# Side-chain replacements at a nanobody interface with CspD

The target is the cold shock-like protein CspD from Alcanivoracaceae.

Target sequence: MATGTVKWFNNAKGYGFVRPDEGGDDLFVHYSYIQEKGYKTLYTGQSVEYELLEASKGYHAVNLKPGAVPTTRRHRTGRRREREKSALST

Starting nanobody (VHH), numbered sequentially along the chain: QLQLQESGPGLVKPSETLSLTCTVSGGSDSKKVLRDSWIRQPPGKGLEWIGHIWDDKLTEYNPSLENRVTISVDTSKNQFSLKLSSVTAADTAVYYCARLDISPDSEPSEDYRGQGTLVTVSS

The predicted pose of the binder on its target:
């Protein structure tokens, strides 16, 4: 069982990539590889556990177990910015 | 540089199985994820996705065809195939094979398509 971090996952297309914690090439993930009930998706920065599967051009991350959803992803620290006061003059 | 070519019978009798092969030549040595697809265009109509196979053998099919379709890969020959069983005149179309190379950087992906082959279902 290996570990990594979700690089990106496109919910509409149902696939994305995981960055291995130990380094090396990014690993392909299909939504059907996700070991989770209900709607299967992943979030950027999410920790995952997986098994490596050799495919024709590299490795896939299969039997993937998602970790906790990153808190910062759901609560975004960015606020609606206040308008800067106008400068005195040009 | 990458080339795809459809091959197979251009005439198929009703109730028989349509069988096509896509041969891929040229090609890249880059490490990418491959998705091989079959698409068709009936005369005077739009493109219809038939299905695809991933390079780990995972398949996905158009629900309207899924009980009649099999897509398979022969990696030793750099080929993938379509079998569509129990054909009718409604299956007359130009059939295209396609390969999508998917990059970890999300974009750009490279999409390659064959020239197409007409398959006619007729008595």
């Amino acid at each position: 069982m290996a570990t990594g971090t979700v690089k990106w996952f496109n919910n509409a297309k149902g696939y994305g990539f995981v960055r291995p914690d130990e380094g090396g090439d990014d690993l392909f993930v299909h939504y059907s590889y996700i070991q989770e009930k209900g709607y299967k998706t992943l979030y950027t920065g999410q920790s995952v556990e997986y098994e490596l599967l050799e495919a024709s051009k590299g490795y896939h991350a299969v039997n993937l177990k998602p970790g906790a959803v990153p808190t910062t992803r759901r609560h975004r620290t960015g606020r609606r910015r206040e308008r800067e006061k106008s400068a005195l003059s040009t | 540089q990458l080339q795809l070519q459809e091959s197979g019978p251009g005439l198929v009798k009703p109730s028989e199985t349509l069988s096509l092969t896509c041969t891929v030549s040229g090609g890249s040595d880059s490490k990418k994820v491959l998705r091989d697809s079959w698409i068709r265009q009936p005369p005077g109509k739009g493109l219809e996705w038939i299905g695809h196979i991933w390079d780990d053998k995972l398949t996905e099919y158009n629900p309207s065809l899924e009980n009649r379709v099999t897509i398979s890969v022969d990696t030793s020959k750099n080929q993938f195939s379509l079998k569509l069983s129990s054909v009718t005149a409604a299956d007359t179309a130009v059939y295209y094979c396609a390969r999508l190379d998917i990059s970890p950087d999300s974009e750009p992906s490279e999409d390659y398509r064959g020239q197409g082959t007409l398959v006619t279902v007729s008595s």

All structures and outcomes described here are computational predictions of the binding interface, not measurements.

## CDR1 and the tip of CDR3

Round 1 introduces S28R + D105P into the binder. Ser28 in CDR1 only grazes target Lys57, while Asp105 in CDR3 forms a salt bridge with target Lys7. For this variant, we would expect weaker binding than for the starting design, which remains the parent sequence (the best design so far). No reliable pose emerges. Proline cannot keep the salt bridge and may distort the loop, but its effect cannot be separated from that of the arginine.

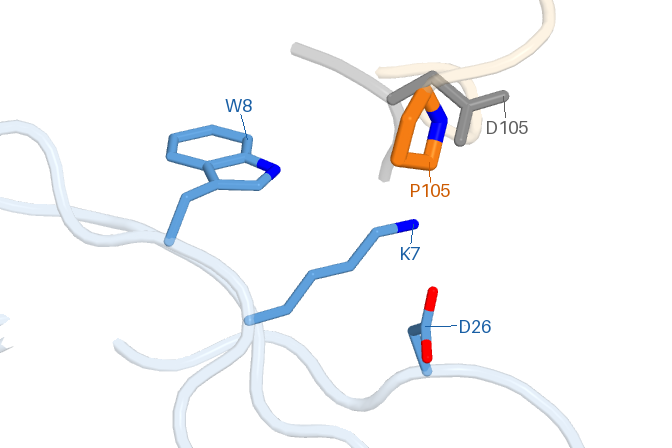
D105P is laid onto the parent's pose near target Lys7, Trp8 and Asp26, with the old side chain gray, the new one orange and target residues blue. These views use one predicted model apiece and draw its polar contacts as dashes; the text goes by what most predictions agree on, which may be fewer bonds.

Round 2 tests P104Q + E107G. Binder Pro104 rests against target Phe17 and Asp26 and makes backbone hydrogen bonds to target Lys7 and Trp8, whereas binder Glu107 just reaches target Lys13. Compared with the parent sequence, the pair produces looser predicted binding. The variant cannot be placed with confidence. Glutamine may fit the proline's site poorly, or glycine may make the loop too flexible.

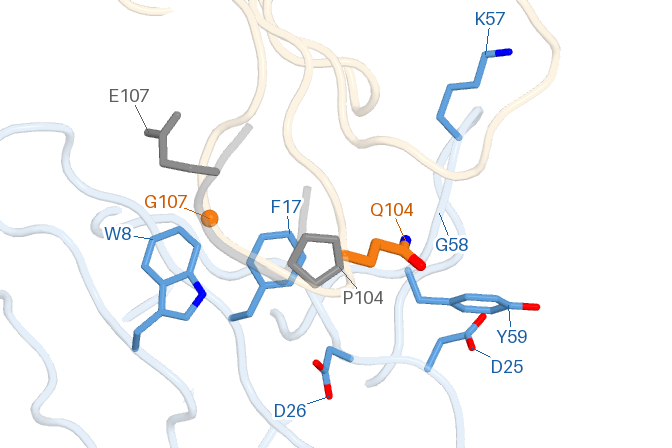
P104Q + E107G is shown with target residues including Trp8, Phe17 and Asp26.

Round 3 combines K32N + P104R, changing the same proline along with binder Lys32, which lightly contacts target Lys57. The prediction on this target is a probable impairment. The modelled pose is too uncertain to give new contacts, although a long, charged arginine could be hard to accommodate where the compact proline ring sits.

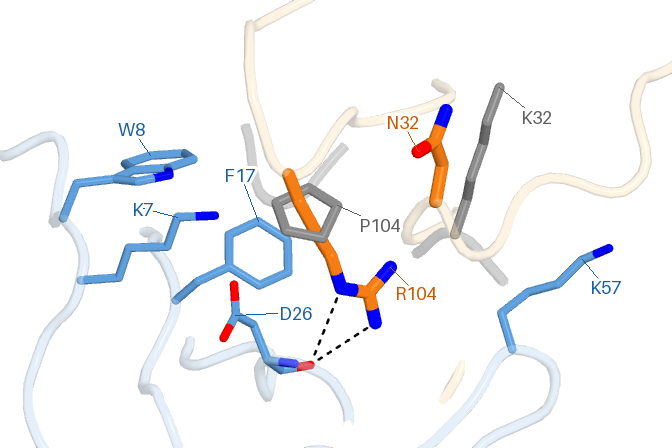
K32N + P104R is shown with target Lys7, Trp8, Phe17, Asp26 and Lys57.

Round 4 alters the same two binder residues with K32N + P104A. We would expect binding on par with that of the parent sequence, which is retained. Ala104 keeps the proline's backbone hydrogen bonds and packing, and Asn32 still brushes target Lys57, though binder Asp55 loses its hydrogen bond to target Ser56. This variant differs from the previous one only at position 104, which points to arginine as the liability there and suggests that a small side chain suffices.

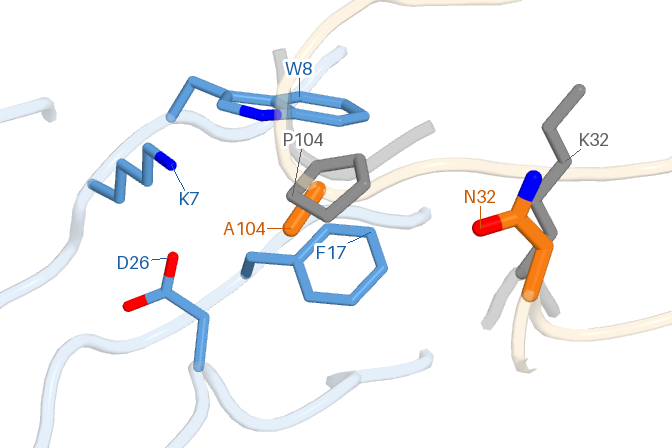
K32N + P104A is shown near target Lys7, Trp8, Phe17 and Asp26, with the parent laid onto the new pose.

## CDR2 and the target's histidines

Round 5 makes the replacements K32R + W54P. Binder Lys32 is peripheral, but Trp54 in CDR2 lies against target Tyr15, Phe28 and His30. Relative to the parent sequence, the pair gives looser modelled binding, and no dependable pose is found. A likely cause is the loss of the broad indole ring from this aromatic surface, although the round does not isolate it.

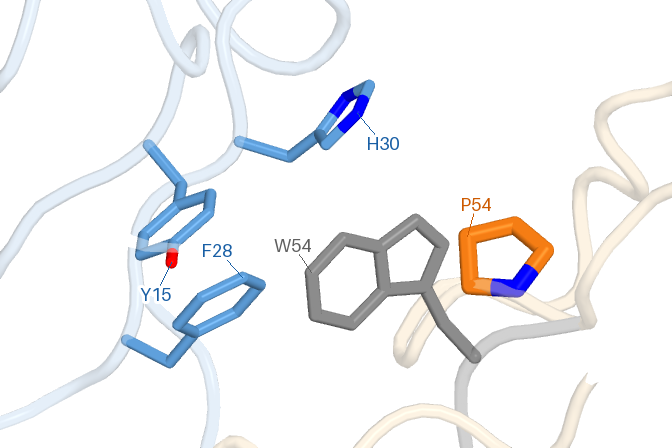
W54P is laid onto the parent's pose beside target Tyr15, Phe28 and His30.

Round 6 pairs D55Y + P104L. Binder Asp55 hydrogen-bonds to target Ser56 and His60, and Pro104 sits against target Phe17 and Asp26. The computed result is a probable impairment. The binder's placement is unresolved. Both replacements add bulk where short side chains make close contacts, so either could crowd the interface.

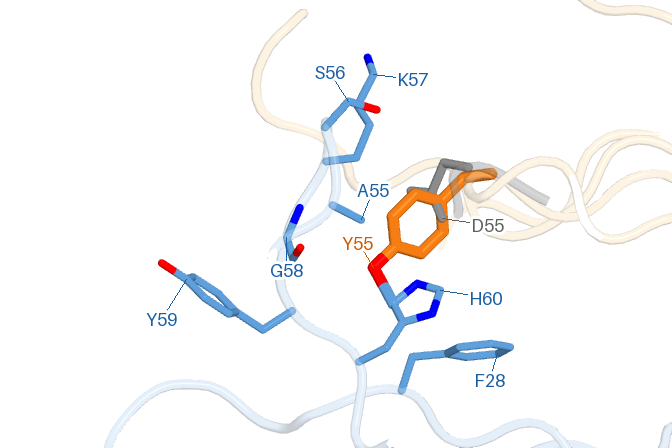
D55Y is shown with target residues including Phe28, Ser56 and His60.

Round 7 examines V33G + D55S. Val33 in CDR1 contacts target Phe17 and Phe28, while Asp55 supplies the hydrogen bonds just described. Binding is expected to be weaker than that of the parent sequence, and the model yields no trustworthy pose. Glycine removes a hydrophobic side chain from the two rings, and serine is shorter than aspartate and uncharged. Either change may contribute.

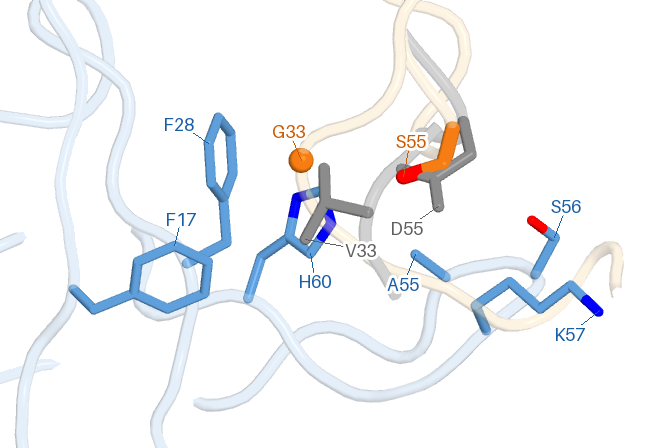
V33G + D55S is laid onto the parent's pose near target Phe17, Phe28, Ser56 and His60.

Round 8 introduces K32D + D56G. Binder Lys32 skims target Lys57, while Asp56 in CDR2 hydrogen-bonds to target Tyr33 and His60 and lies against target Leu53 and His60. Compared with the parent sequence, the pair produces far tighter predicted binding, and both replacements are carried forward.

Asp32 remains in marginal contact with target Lys57, and Gly56 only grazes target Ser56. Their neighbours adjust: binder Asp55 exchanges its hydrogen bond to target Ser56 for one made through its backbone and settles against target His60, while the binder's own Lys57 meets target Ala55. Glycine may let CDR2 seat more comfortably, and Asp32 may complement the nearby target lysine, but neither can be credited alone.

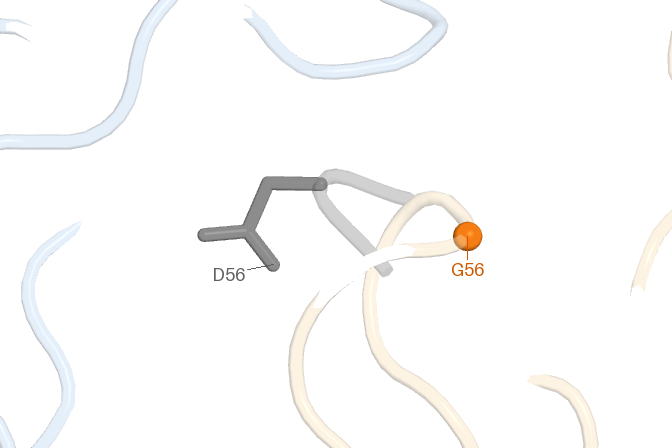
D56G is shown with the parent laid onto the new pose and no target residue close enough to be drawn.

## The CDR3 tip and the flank of CDR2

Round 9 tests P104E alone, replacing the proline whose backbone bonds to target Lys7 and Trp8. On this target, the prediction is a probable impairment. Glu104 still contacts target Phe17 and Asp26 and keeps the bond to Trp8, but loses the one to Lys7. Its carboxylate also lies close to that of Asp26. Repulsion and the missing bond plausibly outweigh a new contact between binder Lys57 and target Leu53.

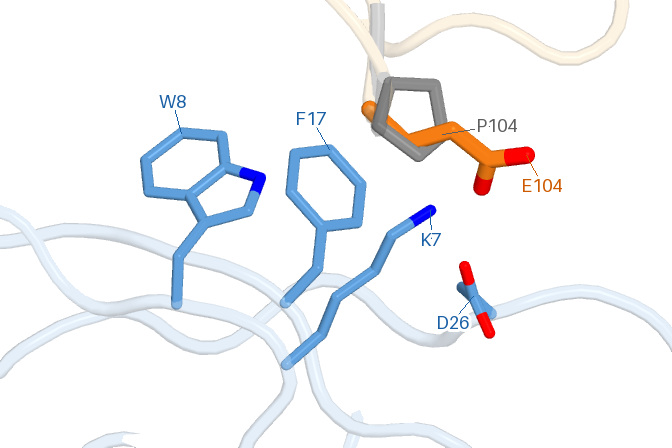
P104E is shown with target Lys7, Trp8, Phe17 and Asp26.

Round 10 combines L58P + P104R. Leu58 in CDR2 leans on target His30 and Tyr33, and Pro104 on target Phe17 and Asp26. For this variant, we would expect far weaker binding than for the parent sequence. No convincing pose is obtained. Arginine at 104 is already suspect, and proline at 58 could both remove packing and strain the backbone, so two parts of the interface may be disturbed together.

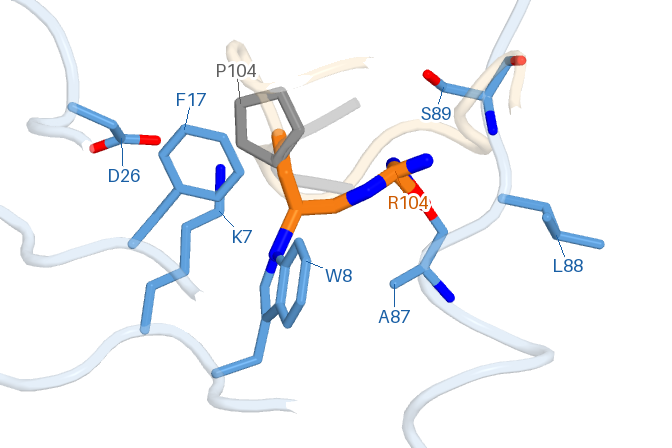
P104R is shown with target residues including Lys7, Trp8, Phe17, Asp26 and Leu88.

Round 11 makes the single replacement K57V in CDR2, where the binder's lysine touches target Ala55. Against the parent sequence, it produces tighter predicted binding and is carried forward. Val57 keeps that contact and adds one with target Leu53. A compact, branched hydrocarbon probably suits this small nonpolar patch better than a flexible, charged lysine does.

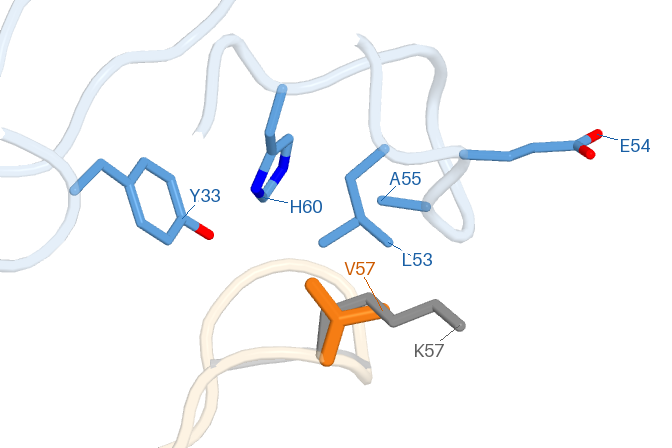
K57V is shown with target Tyr33, Leu53, Glu54, Ala55 and His60.

Round 12 tests P104Y, putting an aromatic ring where the binder's proline meets target Phe17 and Asp26. The modelled outcome is a probable impairment. Tyr104 retains that packing and the backbone hydrogen bond to target Trp8, but the bond to target Lys7 disappears, as it does with glutamate. Relief of a like-charge approach between binder Asp105 and target Asp26 does not appear to compensate. Larger side chains here seem to shift the backbone, whether or not they are charged.

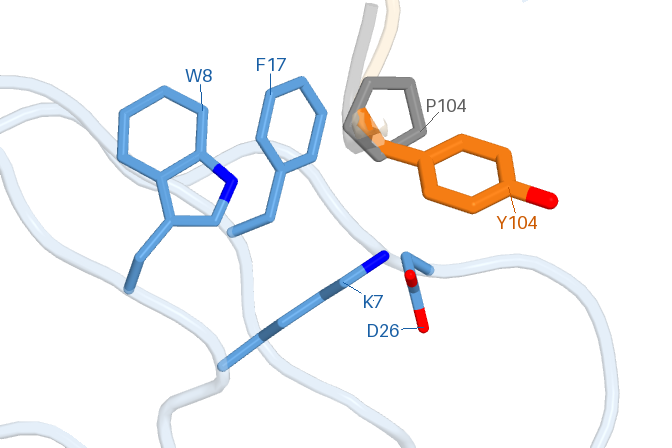
P104Y is shown with target Lys7, Trp8, Phe17 and Asp26.

## The aromatic surface around target Tyr15

Round 13 applies W54K to the binder tryptophan that spans target Tyr15, Phe28 and His30. We would expect this variant to bind far more weakly than the parent sequence. Its position on the target cannot be established. Because the replacement stands alone, it ties the loss to position 54, where a thin, charged chain presumably cannot cover the rings as a flat indole does.

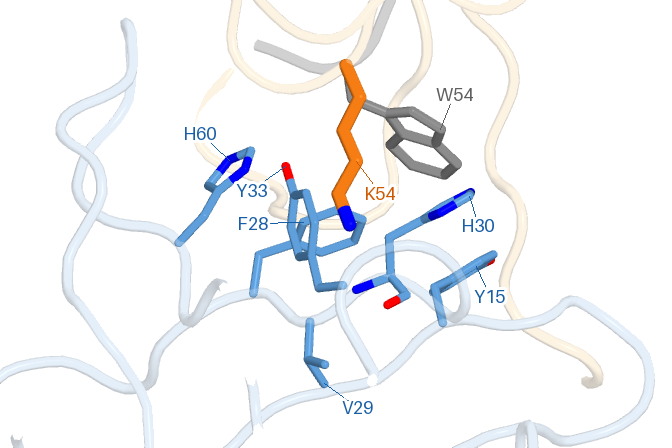
W54K is laid onto the parent's pose among target residues including Tyr15, Phe28 and His30.

Round 14 introduces L100R + P108D in CDR3. Both original residues lightly touch target Tyr15, and Pro108 also brushes target Lys13. Compared with the parent sequence, the pair gives tighter computed binding, and both are carried forward. Arg100 still only grazes Tyr15, and Asp108 only Lys13, but binder Glu107 gains a backbone hydrogen bond to that lysine. The loop may adopt a more suitable shape or charge pattern, although these sparse contacts do not show which replacement matters.

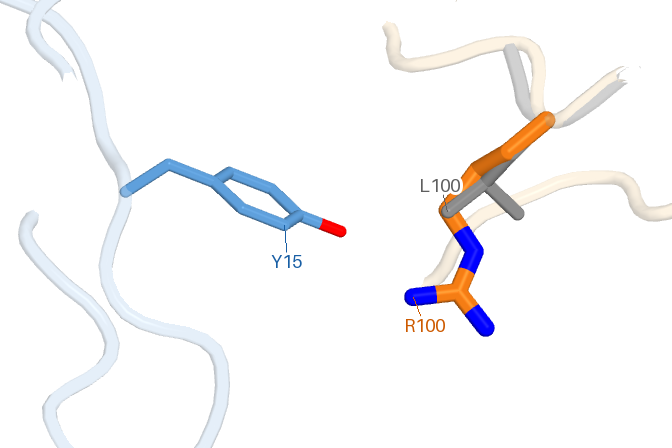
L100R is shown beside target Tyr15, with the parent laid onto the new pose.

Round 15 examines V33I + W54L. Binder Val33 contacts target Phe17 and Phe28, next to the rings covered by Trp54. The prediction for the pair is a probable impairment. Ile33 keeps both contacts, whereas Leu54 reaches only target Phe28. Binder Asp55 gains contacts with target Ser56 and Lys57, but binder Ser28 loses a hydrogen bond to target Lys57, and binder Ile102 leaves target Trp8. Reduced aromatic coverage would fit the other results at position 54, though isoleucine may share the cost.

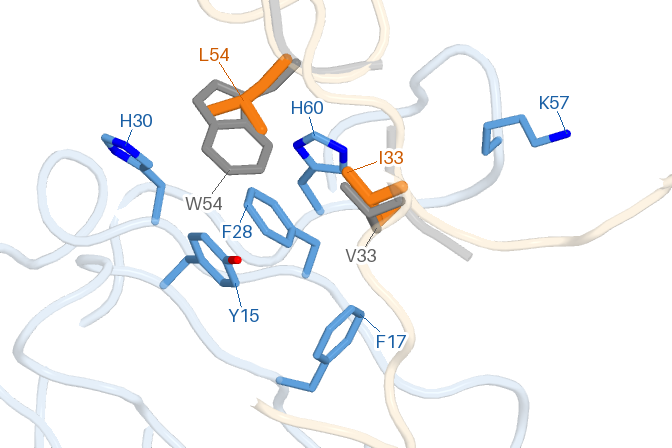
V33I + W54L is shown with target residues including Tyr15, Phe17, Phe28 and His30.

## The leucines of CDR1 and CDR2

Round 16 tests L34I in CDR1, where the leucine lies along target Lys57. Binding is expected to match that of the parent sequence, and the replacement is not kept. Ile34 makes the same contact. Binder Asp55 now touches that lysine as well, while binder Ser28 loses its hydrogen bond to it. The flexible target side chain apparently accommodates either isomer.

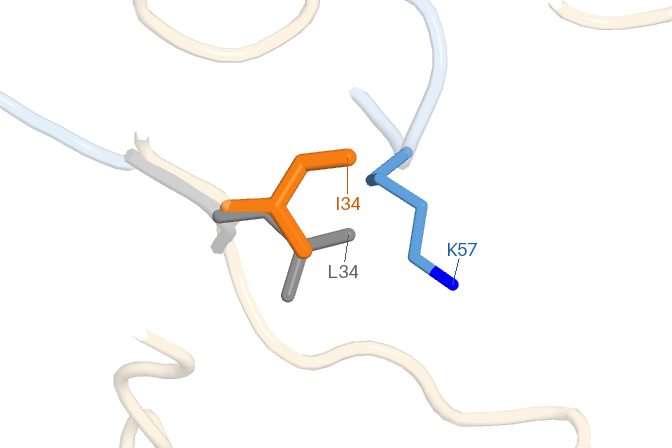
L34I is shown beside target Lys57.

Round 17 applies L58T to the binder leucine resting on target His30 and Tyr33. Relative to the parent sequence, it produces looser predicted binding. Thr58 touches and hydrogen-bonds to Tyr33 but no longer packs against His30, which gains a hydrogen bond from binder Glu60. In CDR1, the bonds from Ser28 and Asp29 to target Lys57 give way to one from the Ser30 backbone. The new polar contacts seem not to make up for leucine's nonpolar reach.

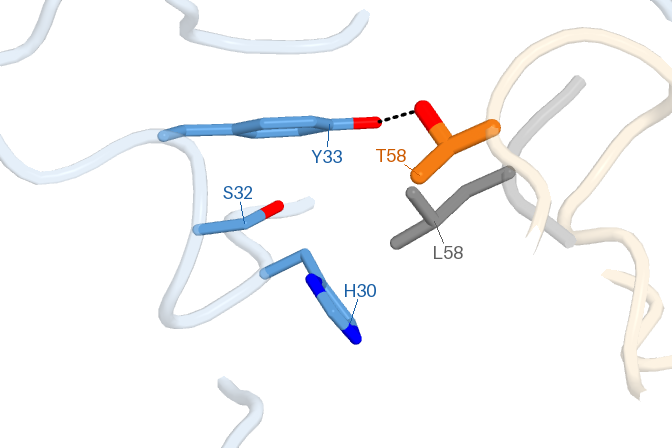
L58T is shown with target His30, Ser32 and Tyr33.

Round 18 combines R35L + L58P. Binder Arg35 has no persistent target contact, while Leu58 bridges target His30 and Tyr33. The computed outcome is a probable impairment, and a large one. Leu35 likewise makes no lasting contact, and Pro58 merely grazes target Ser32. Binder Leu34 leaves target Lys57, and binder Asp55 trades its backbone hydrogen bonds to target Ser56 for side-chain bonds and packing. Disruption of CDR2 by proline would agree with round 10, but neither round tests it alone.

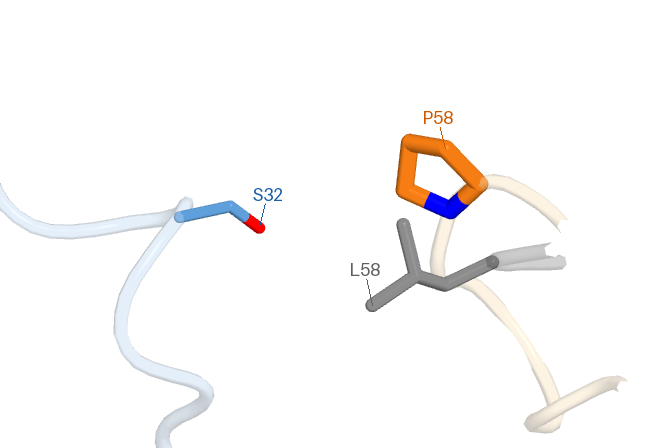
L58P is shown near target Ser32, with the parent laid onto the new pose.

## The interface as a whole

The best design is the round 14 variant, which carries K32D + D56G + K57V + L100R + P108D. It is predicted to bind far more strongly than the starting design, and its interface is modelled with confidence.

Final sequence: QLQLQESGPGLVKPSETLSLTCTVSGGSDSKDVLRDSWIRQPPGKGLEWIGHIWDGVLTEYNPSLENRVTISVDTSKNQFSLKLSSVTAADTAVYYCARRDISPDSEDSEDYRGQGTLVTVSS

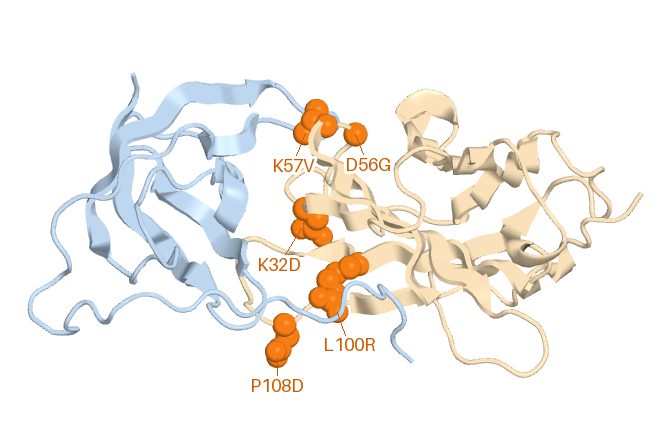
The whole final complex is shown with the target pale blue, the binder pale orange and the side chains that differ from the start as orange spheres.

The predictions favor a binder that covers the target's exposed aromatic rings with nonpolar side chains. Binder Trp54 spans target Tyr15, Phe28 and His30, supported by Val33 on target Phe17 and Phe28 and by Ile102, which is never varied, on target Trp8, Tyr15 and Phe17. Along CDR2, leucine is favored at 58, against target His30 and Tyr33, and valine at 57, against target Leu53 and Ala55. Binder position 34 accepts leucine or isoleucine.

Around this core, the models favor proline or alanine at binder position 104, preserving backbone hydrogen bonds to target Lys7 and Trp8. They also retain binder Asp55 at target Ser56 and His60, and Asp105 at target Lys7, though neither is tested alone. Binder Asp32 with Gly56, and Arg100 with Asp108, are favored as pairs despite little direct contact. Contacts from binder Ile39, Leu47, Trp49 and Asp111 to the target's C-terminal tail appear in the final model but remain untested.

The predictions argue against smaller or charged substitutes for binder Trp54, bulky or acidic residues at 104, and threonine or probably proline at 58. Overall, they favor broad nonpolar coverage and well-placed backbone hydrogen bonds over extra side-chain hydrogen bonds gained at their expense.